Designing a nanobody against a Pseudonocardia MarR family regulator

The target was a DNA-binding MarR family transcriptional regulator from Pseudonocardia.

Target sequence: MSDPFFESRPEHMPLGKLVSWVGGAMQSYYRRSVARHGVTGTAIGVLGALAHAEGLSQRELAGRVGVTPATLTPVLDTLEQEGRIGRERDTSDRRIVRLWITDDGRTHLRTVFTEVAATFRAQMPQPPPEHEPIIREYLVAVLAAVSQDSGSGPGRHAAGDEPTGKGAER

Starting nanobody sequence: QVQLVETGGGLVQPGGSLKLSCAASGSISSSMFPGWYRQAPGKQRELVATMTGGRAYISEDSVKGRFTISRDNAKNTVYLQMNSLKPEDTAVYYCNALSVGFFGEDYWGQGTQVTVSS

Predicted starting complex, target first:
């Protein structure tokens, strides 16, 4: 502690700022957890997108992952070299290269995400059961408030790995 | 919240068949991928079958042609049809639903025992 005048303490933050800071920290935690399995957030995002919708062009995939097509090129090359995706020319328009997740890619995707989920469950603190309903009620209300001004809502943005109250409003 | 319950396990002779069911309570998001895993005694849990984008995929070579995964959306249920069962198929079978993405969720059933023995 070398400069107390620039100290930022979670215990003193307004709750709204604290929620925002926790959100950012959770995103960083997620990226590190995925990286421990030897994949980047972009790479795992590519596999996830192709698992949902095979046969995407590179432009379509870039849009879903939230990056430029140029940013995807080295990621796709690595994934193909690893046997996680395949490429083939579109039968209707041979100027278009379509991308597919392979069987190994599907298995790798599930392995990474089941381990990430298990690690998250093991490491995240759980509130006392009597506090959980109060905490949940507050967080759901915050989510509803900030989502009313946006058509995309924080938990539905595809640009990053941003799950919020998964499955729907809670 | 999603809860998964497996049924259909049991004791069967070699060459027999079983159909496992995984009923989900609550809404399963269309972004979730159902899967079946198995864990034999002393071994790690392994993926057996999954559905991605509505397509079935059998991940274990030893069960290809013998196992089939399917889904009944009206009943919110996923099935694993297991034919020509062998003693090496003996394991606890787990249903799983996986949401891929930022802080993806996975849900697991309690498992159902399948024993293939004469």
């Amino acid at each position: 502690m070398s400069d107390p005048f620039f100290e930022s303490r979670p215990e003193h933050m307004p709750l709204g700022k604290l929620v925002s800071w926790v959100g950012g920290a959770m995103q960083s935690y997620y990226r590190r957890s995925v990286a421990r399995h030897g994949v980047t957030g972009t790479a795992i995002g590519v596999l996830g997108a192709l698992a949902h919708a095979e046969g995407l062009s590179q432009r379509e995939l870039a849009g879903r992952v939230g990056v430029t097509p140029a940013t995807l090129t080295p990621v796709l090359d690595t994934l193909e070299q690893e046997g996680r995706i395949g490429r083939e020319r579109d039968t209707s328009d041979r100027r278009i290269v379509r991308l597919w997740i392979t069987d190994d890619g599907r298995t790798h995707l599930r392995t990474v995400f089941t381990e990430v989920a298990a690690t998250f469950r093991a490491q995240m603190p759980q509130p006392p059961p009597e506090h959980e309903p109060i905490i949940r009620e507050y967080l759901v209300a915050v989510l509803a408030a900030v989502s009313q001004d946006s058509g995309s809502g924080p938990g539905r943005h595809a640009a990053g790995d941003e799950p919020t109250g998964k499955g729907a409003e809670r | 919240q999603v809860q998964l319950v497996e049924t259909g396990g049991g004791l069967v002779q070699p060459g027999g068949s079983l159909k496992l069911s995984c009923a989900a309570s609550g809404s399963i998001s269309s972004s979730m991928f159902p899967g079946w895993y198995r864990q034999a005694p002393g071994k790690q849990r392994e993926l057996v079958a999954t559905m991605t984008g509505g397509r079935a995929y059998i991940s274990e070579d030893s069960v290809k042609g013998r196992f089939t995964i399917s889904r009944d959306n009206a009943k919110n249920t996923v099935y694993l049809q297991m034919n020509s069962l062998k003693p090496e198929d003996t394991a606890v079978y787990y249903c799983n639903a996986l949401s891929v993405g930022f802080f993806g969720e996975d849900y697991w059933g309690q498992g159902t025992q399948v024993t293939v023995s004469s």

All structures and outcomes below were predicted by computer, not measured, and real binding may differ.

Round 1 made three mutations in the starting nanobody, the first reference: S31L, Y57H and L98Q. S31 in CDR1 had grazed target H52, Y57 in CDR2 had rested against target D103 and R106, and L98 in CDR3 against target R110 and F113. The predicted effect on binding was a reduction, and the reference stayed. The variant could not be placed reliably on the target. A polar glutamine may have suited the F113 ring less well than leucine, but no mutation was tested alone.

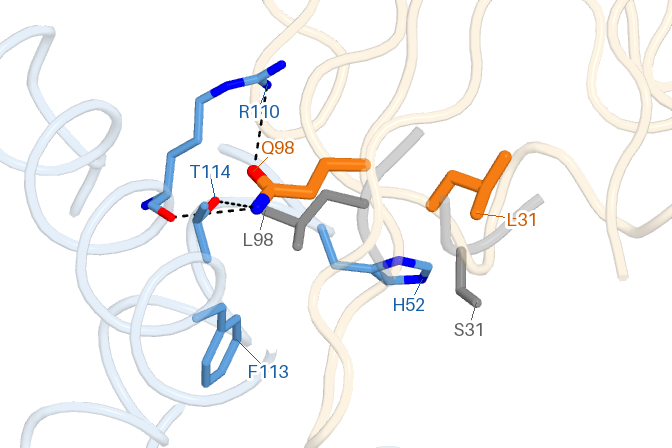
L98Q and S31L near target H52, R110, F113 and T114, with old side chains gray, new ones orange and target residues blue. In every panel, a dashed line is a polar contact in that particular model; some don't hold up in repeat predictions, and the text doesn't count them.

Round 2 tried A56S in CDR2, where the alanine had made no consistent contact with the target. Predicted affinity stayed about where it was, and the mutation was not kept. Serine made no lasting contact either, so its hydroxyl probably had no partner on the target.

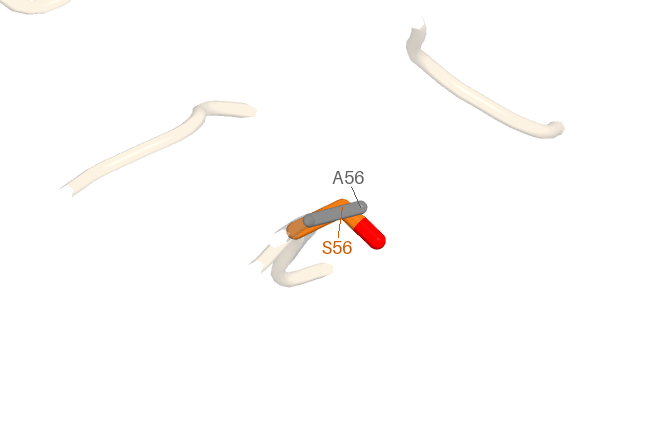
A56S, with no target residue close enough to be drawn.

Round 3 tried T52P in CDR2. The threonine had lain against target A51 and R106 and hydrogen-bonded to R106. The change was modelled as strongly unfavorable for binding and was dropped. No dependable complex emerged. Proline lacks a backbone NH and restricts backbone shape, so it may have distorted a loop lying close to the target.

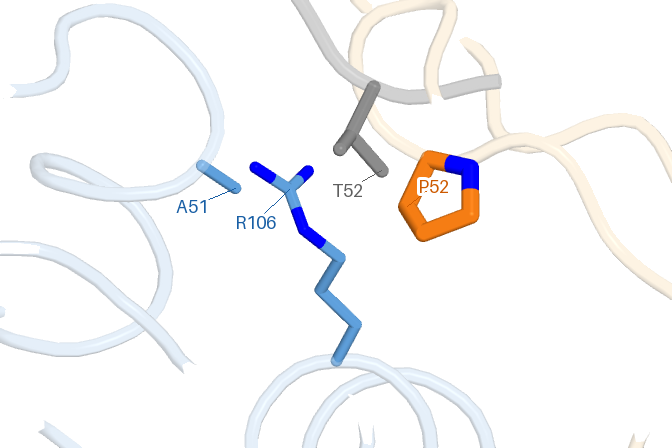
T52P beside target A51 and R106.

Round 4 combined N96Q and F103M in CDR3. N96 had hydrogen-bonded to target R110, and F103 had sat among target M26, Y30 and F120. The prediction was a better binder, and this variant became the reference. Q96 hydrogen-bonded to both target R110 and T114, while M103 kept the same hydrophobic partners. Target R110 also gained a hydrogen bond from the backbone of binder P34 and lost the one from binder Y37. Glutamine's longer reach or methionine's flexibility could have helped.

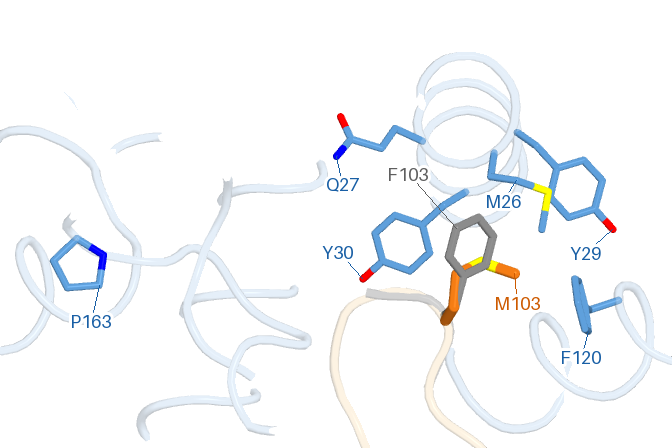
F103M among target M26, Y29, Y30 and F120.

Round 5 combined G35W and T52W with V100F. G35 in CDR1 had only brushed target R110, T52 had contacted and hydrogen-bonded to target R106, and V100 in CDR3 had leaned on target L109 and F113. On predicted binding, I'd call this set a heavy loser, and it was discarded. No reliable binding arrangement was found. Three large rings replacing small residues probably overcrowded the interface or the nanobody itself.

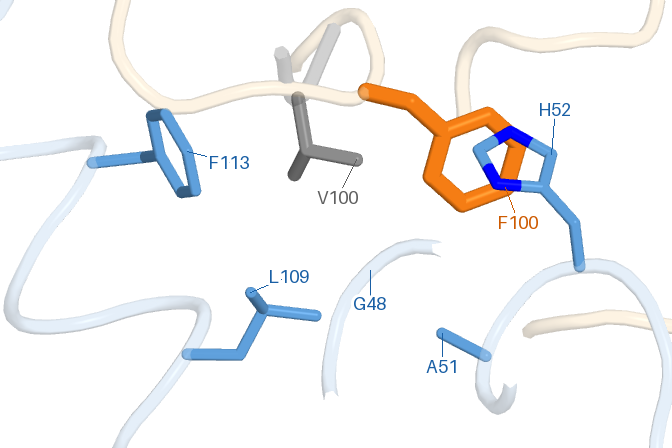
V100F, laid onto the earlier design's pose, near target G48, A51, H52, L109 and F113.

Round 6 made S31Y, Q96D and D106E. The S31 backbone had hydrogen-bonded to target H52, Q96 to target R110 and T114, and D106 in CDR3 had formed a salt bridge with target R121. Binding was expected to be weaker than the reference's, so none was kept. Y31 lay against target H52, D96 formed a salt bridge with target R110, and E106 kept its bridge while touching target T114. Binder Y57 also gained a hydrogen bond to target T107. These attractive-looking contacts did not explain the decline, although losing the T114 hydrogen bond or partly burying a charge may have contributed.

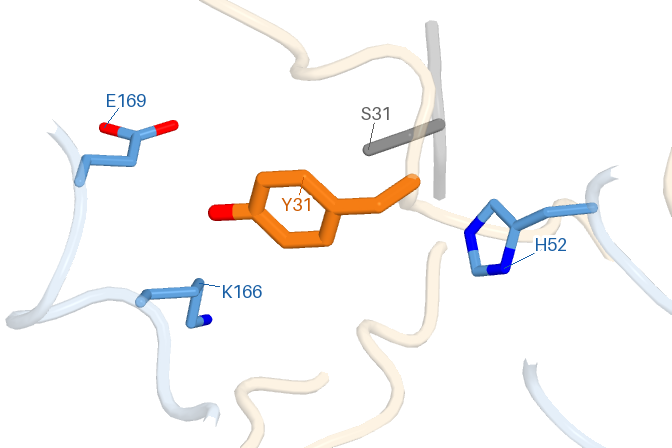
S31Y with target H52, K166 and E169.

Round 7 tried G35Y alone, at the glycine that had only just reached target R110. The computed effect on binding was a large reduction, and glycine stayed. The complex could not be modelled with confidence. As with the tryptophan in round 5, the likely problem was a lack of room for a large ring.

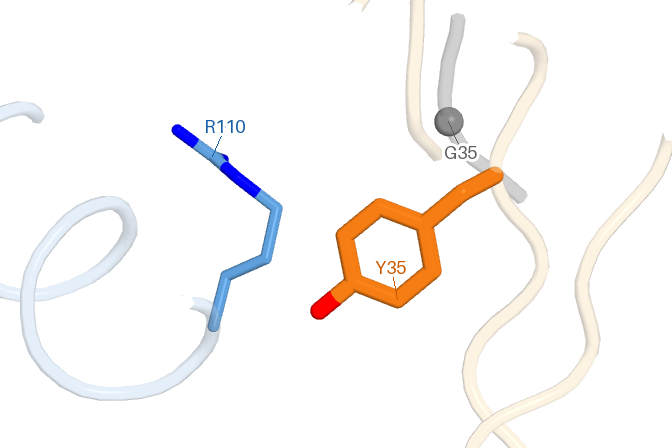
G35Y beside target R110.

Round 8 paired F33I with Y57F. F33 in CDR1 had rested on target A51 and H52, with its backbone hydrogen-bonded to target R110, and Y57 had contacted target D103. Predicted affinity fell, and the pair was dropped. I33 kept the H52 contact and the backbone bond but no longer reached A51, while F57 lay against target D103 and R106. A beta-branched side chain may have fitted position 33 less well than a ring, but the two mutations were not separated.

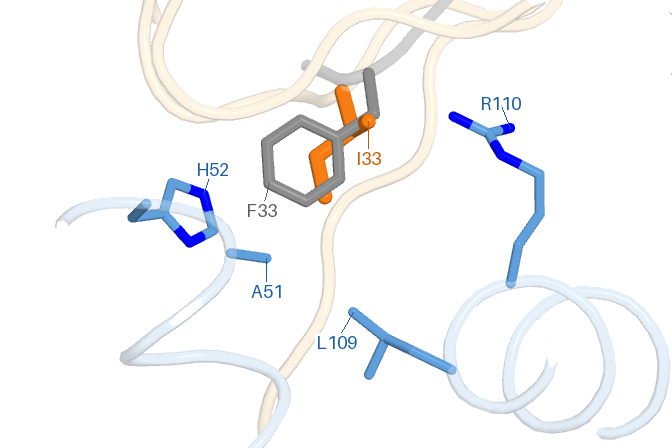
F33I near target A51, H52, L109 and R110.

Round 9 tried S31R, where the serine's backbone had hydrogen-bonded to target H52. The prediction showed essentially no effect on binding, and the reference was unchanged. Arginine rested against H52 in place of that bond, apparently an even exchange.

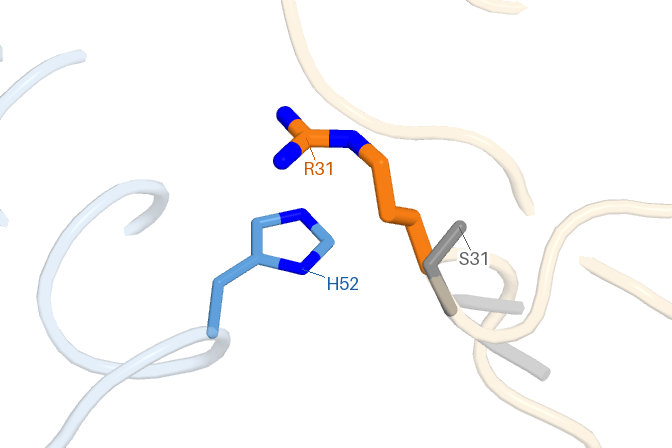
S31R beside target H52.

Round 10 combined P34T in CDR1 with G104E and D106A in CDR3. The P34 backbone had hydrogen-bonded to target R110, G104 had grazed target A117, and D106 had paired with the charge of target R121. The variant was predicted to be a far poorer binder and was set aside. It had no trustworthy placement on the target. Removing the salt bridge, putting a charge beside a nonpolar surface and loosening CDR1 were all plausible causes.

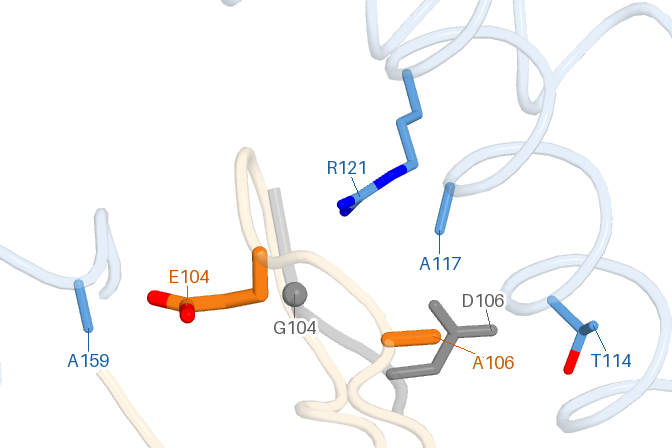
D106A and G104E near target T114, A117 and R121.

Round 11 tried Q96Y, replacing the glutamine that had hydrogen-bonded to target R110 and T114. I'd call it a loser by a wide margin for predicted binding, and glutamine stayed. The bound structure was too uncertain to interpret. A rigid, bulky ring probably could not fit where the slimmer amide had made its bonds.

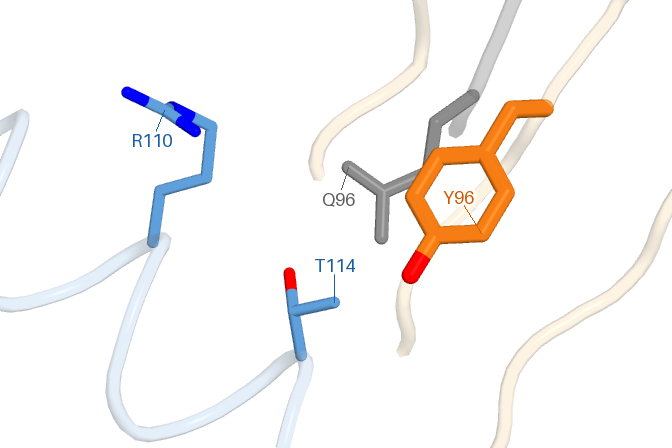
Q96Y beside target R110 and T114.

Round 12 tried G104P, at the glycine that had made only slight contact with target A117. Binding was expected to be far stronger than the reference's, and this variant took its place. P104 nestled against target Y30, F113, V116 and A117. Proline probably filled a hydrophobic hollow and may also have stiffened CDR3. The gain came despite the loss of hydrogen bonds from binder T52 to target R106 and between the backbones of binder G53 and target A51, along with the contact between binder M103 and target Y30.

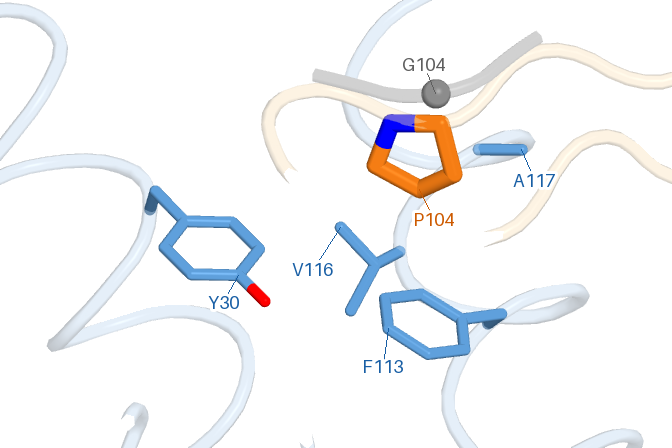
G104P among target Y30, F113, V116 and A117.

Round 13 made T50S in CDR2 and S99R and M103Y in CDR3. T50 had contacted and hydrogen-bonded to target R110, S99 had had no regular partner on the target, and M103 had sat against target M26, Y29 and F120. The predicted effect on binding was an improvement, and all three entered the reference. S50 still touched R110 without the hydrogen bond, R99 found no stable contact, and Y103 lay against target M26, F120 and M124. The ring's fit in this methionine-rich patch was a plausible reason, though its share was not isolated.

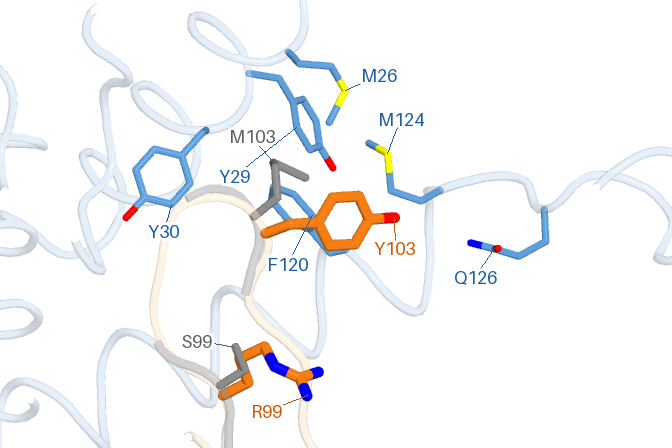
M103Y and S99R with target M26, Y29, Y30, F120 and M124.

Round 14 combined L98D, G101S and P104Y in CDR3. L98 had leaned on target R110 and F113, G101 had brushed target Y30 and F113, and P104 had fitted against target F113, V116, A117 and F120. Predicted affinity fell sharply, and the set was discarded. No convincing complex was obtained. All three positions had adjoined F113, where an added charge or extra bulk could have disrupted close hydrophobic packing.

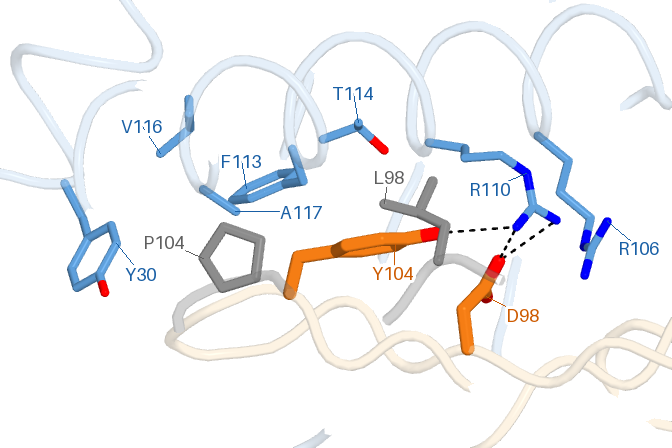
P104Y and L98D near target Y30, R110, F113, V116 and A117.

Round 15 tried V100I, where valine had contacted target L109 and F113. The mutation was modelled as having about no effect on binding, and valine stayed. Isoleucine kept those partners and also reached target G48 and H52, while binder Y37 gained a hydrogen bond to target T114. There seemed to be room for another carbon, but more contacts did not mean a better design.

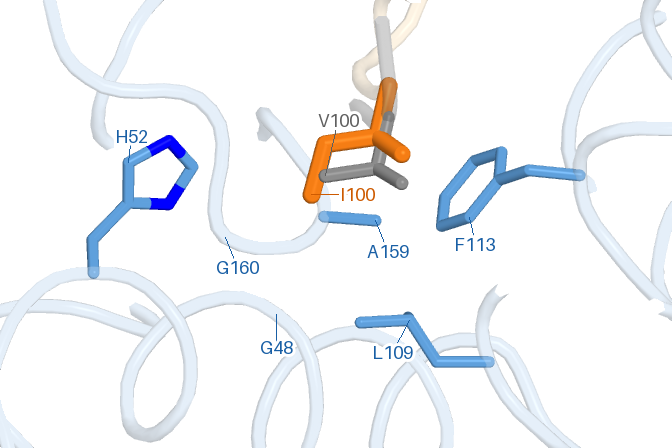
V100I near target G48, H52, L109 and F113.

Round 16 tried Y57T. The tyrosine had lain against target D103 and R106 and hydrogen-bonded to the backbone of target T107. The variant was predicted to bind on par with the reference and was not adopted. T57 touched and hydrogen-bonded to target D103, and binder F102 gained a contact with target A158. The new polar bond may have compensated for the missing ring.

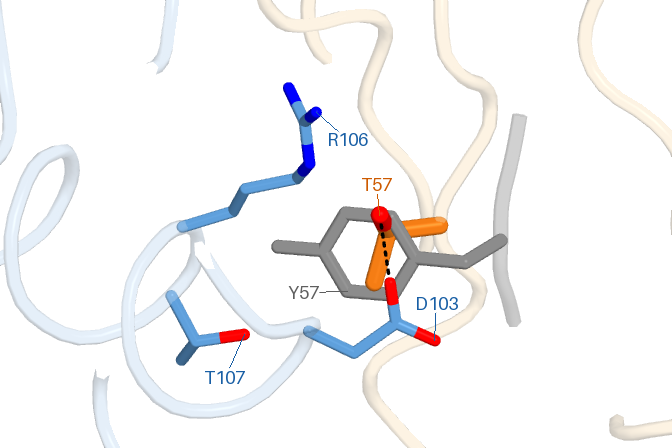
Y57T beside target D103, R106 and T107.

Round 17 paired V100I with Y103G. V100 had touched target L109 and F113, and Y103 target M26, F120 and M124. I'd call the pair a loser for predicted binding, and the reference stood. I100 kept valine's partners, but G103 only grazed target Y30. Binder F33, P104 and D106 also lost their contacts with target A51, F120 and A117, respectively. Since V100I alone had been neutral, removing the hydrophobic side chain at 103 was the likely cause.

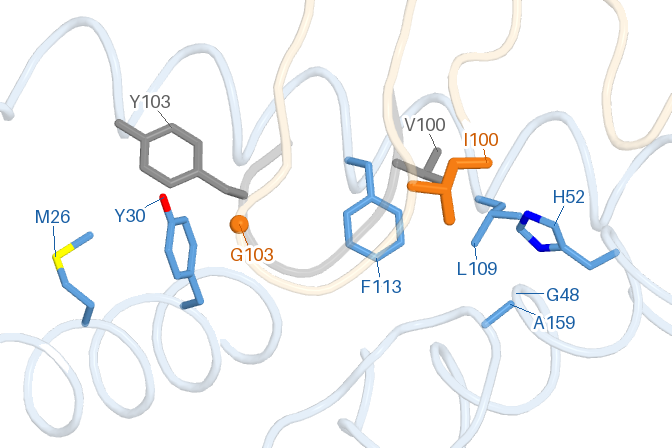
V100I and Y103G with target M26, Y30, L109 and F113.

Round 18 combined F33Y and F102Y. F33 had rested on target A51 and H52, with a backbone hydrogen bond to target R110, and F102 in CDR3 had contacted target M26, Q27 and Y30. Binding was expected to be on par with the reference's, and neither was kept. Y33 retained only the backbone bond, Y102 retained only Y30, and binder T52 no longer lay against target R106. The contacts did not explain why these losses cost so little.

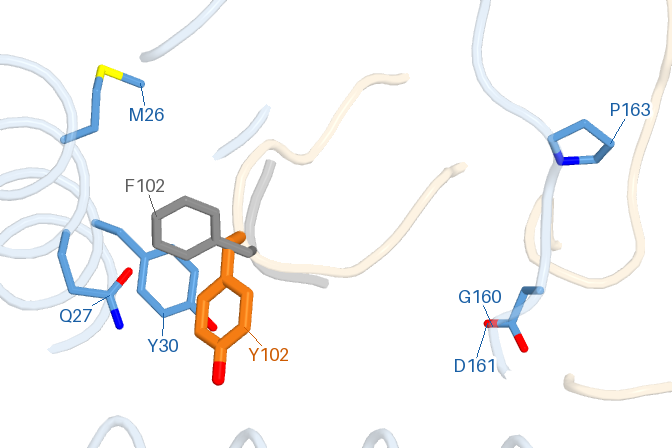
F102Y near target M26, Q27 and Y30.

The best design overall came from round 13. It carried T50S, N96Q, S99R, F103Y and G104P, had a confidently modelled interface, and was predicted to bind far better than the start.

Final nanobody sequence: QVQLVETGGGLVQPGGSLKLSCAASGSISSSMFPGWYRQAPGKQRELVASMTGGRAYISEDSVKGRFTISRDNAKNTVYLQMNSLKPEDTAVYYCQALRVGFYPEDYWGQGTQVTVSS

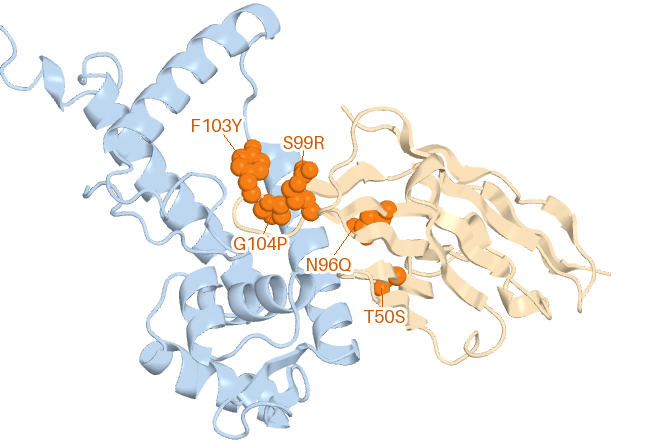
The whole final complex, with the target pale blue, the binder pale orange and the side chains that differ from the start as orange spheres.

The predictions favored a binder whose CDR3 covered the target's hydrophobic surface with closely fitting side chains. Proline at binder position 104, against target F113, V116, A117 and F120, gave the clearest single gain. Around it, the best design had leucine at 98, a modest aliphatic residue at 100, an aromatic ring at 102, and a large, mostly nonpolar side chain at 103 facing target M26, F120 and M124.

The favored polar contacts centered on target R110, which hydrogen-bonded to binder Q96 and the backbones of binder F33 and P34, with binder L47 and S50 alongside. Q96 also reached target T114. Salt bridges joined binder D106 to target R121 and binder R55 to target E54, although neither was tested alone. Binder positions 31, 56 and 57 each tolerated a substitution without benefit.

The predictions argued against large rings at binder positions 35 and 96, proline at 52 and glycine at 103. With less certainty, because those mutations came in groups, they also disfavored polar or charged residues at 98 and charged or bulky ones at 104.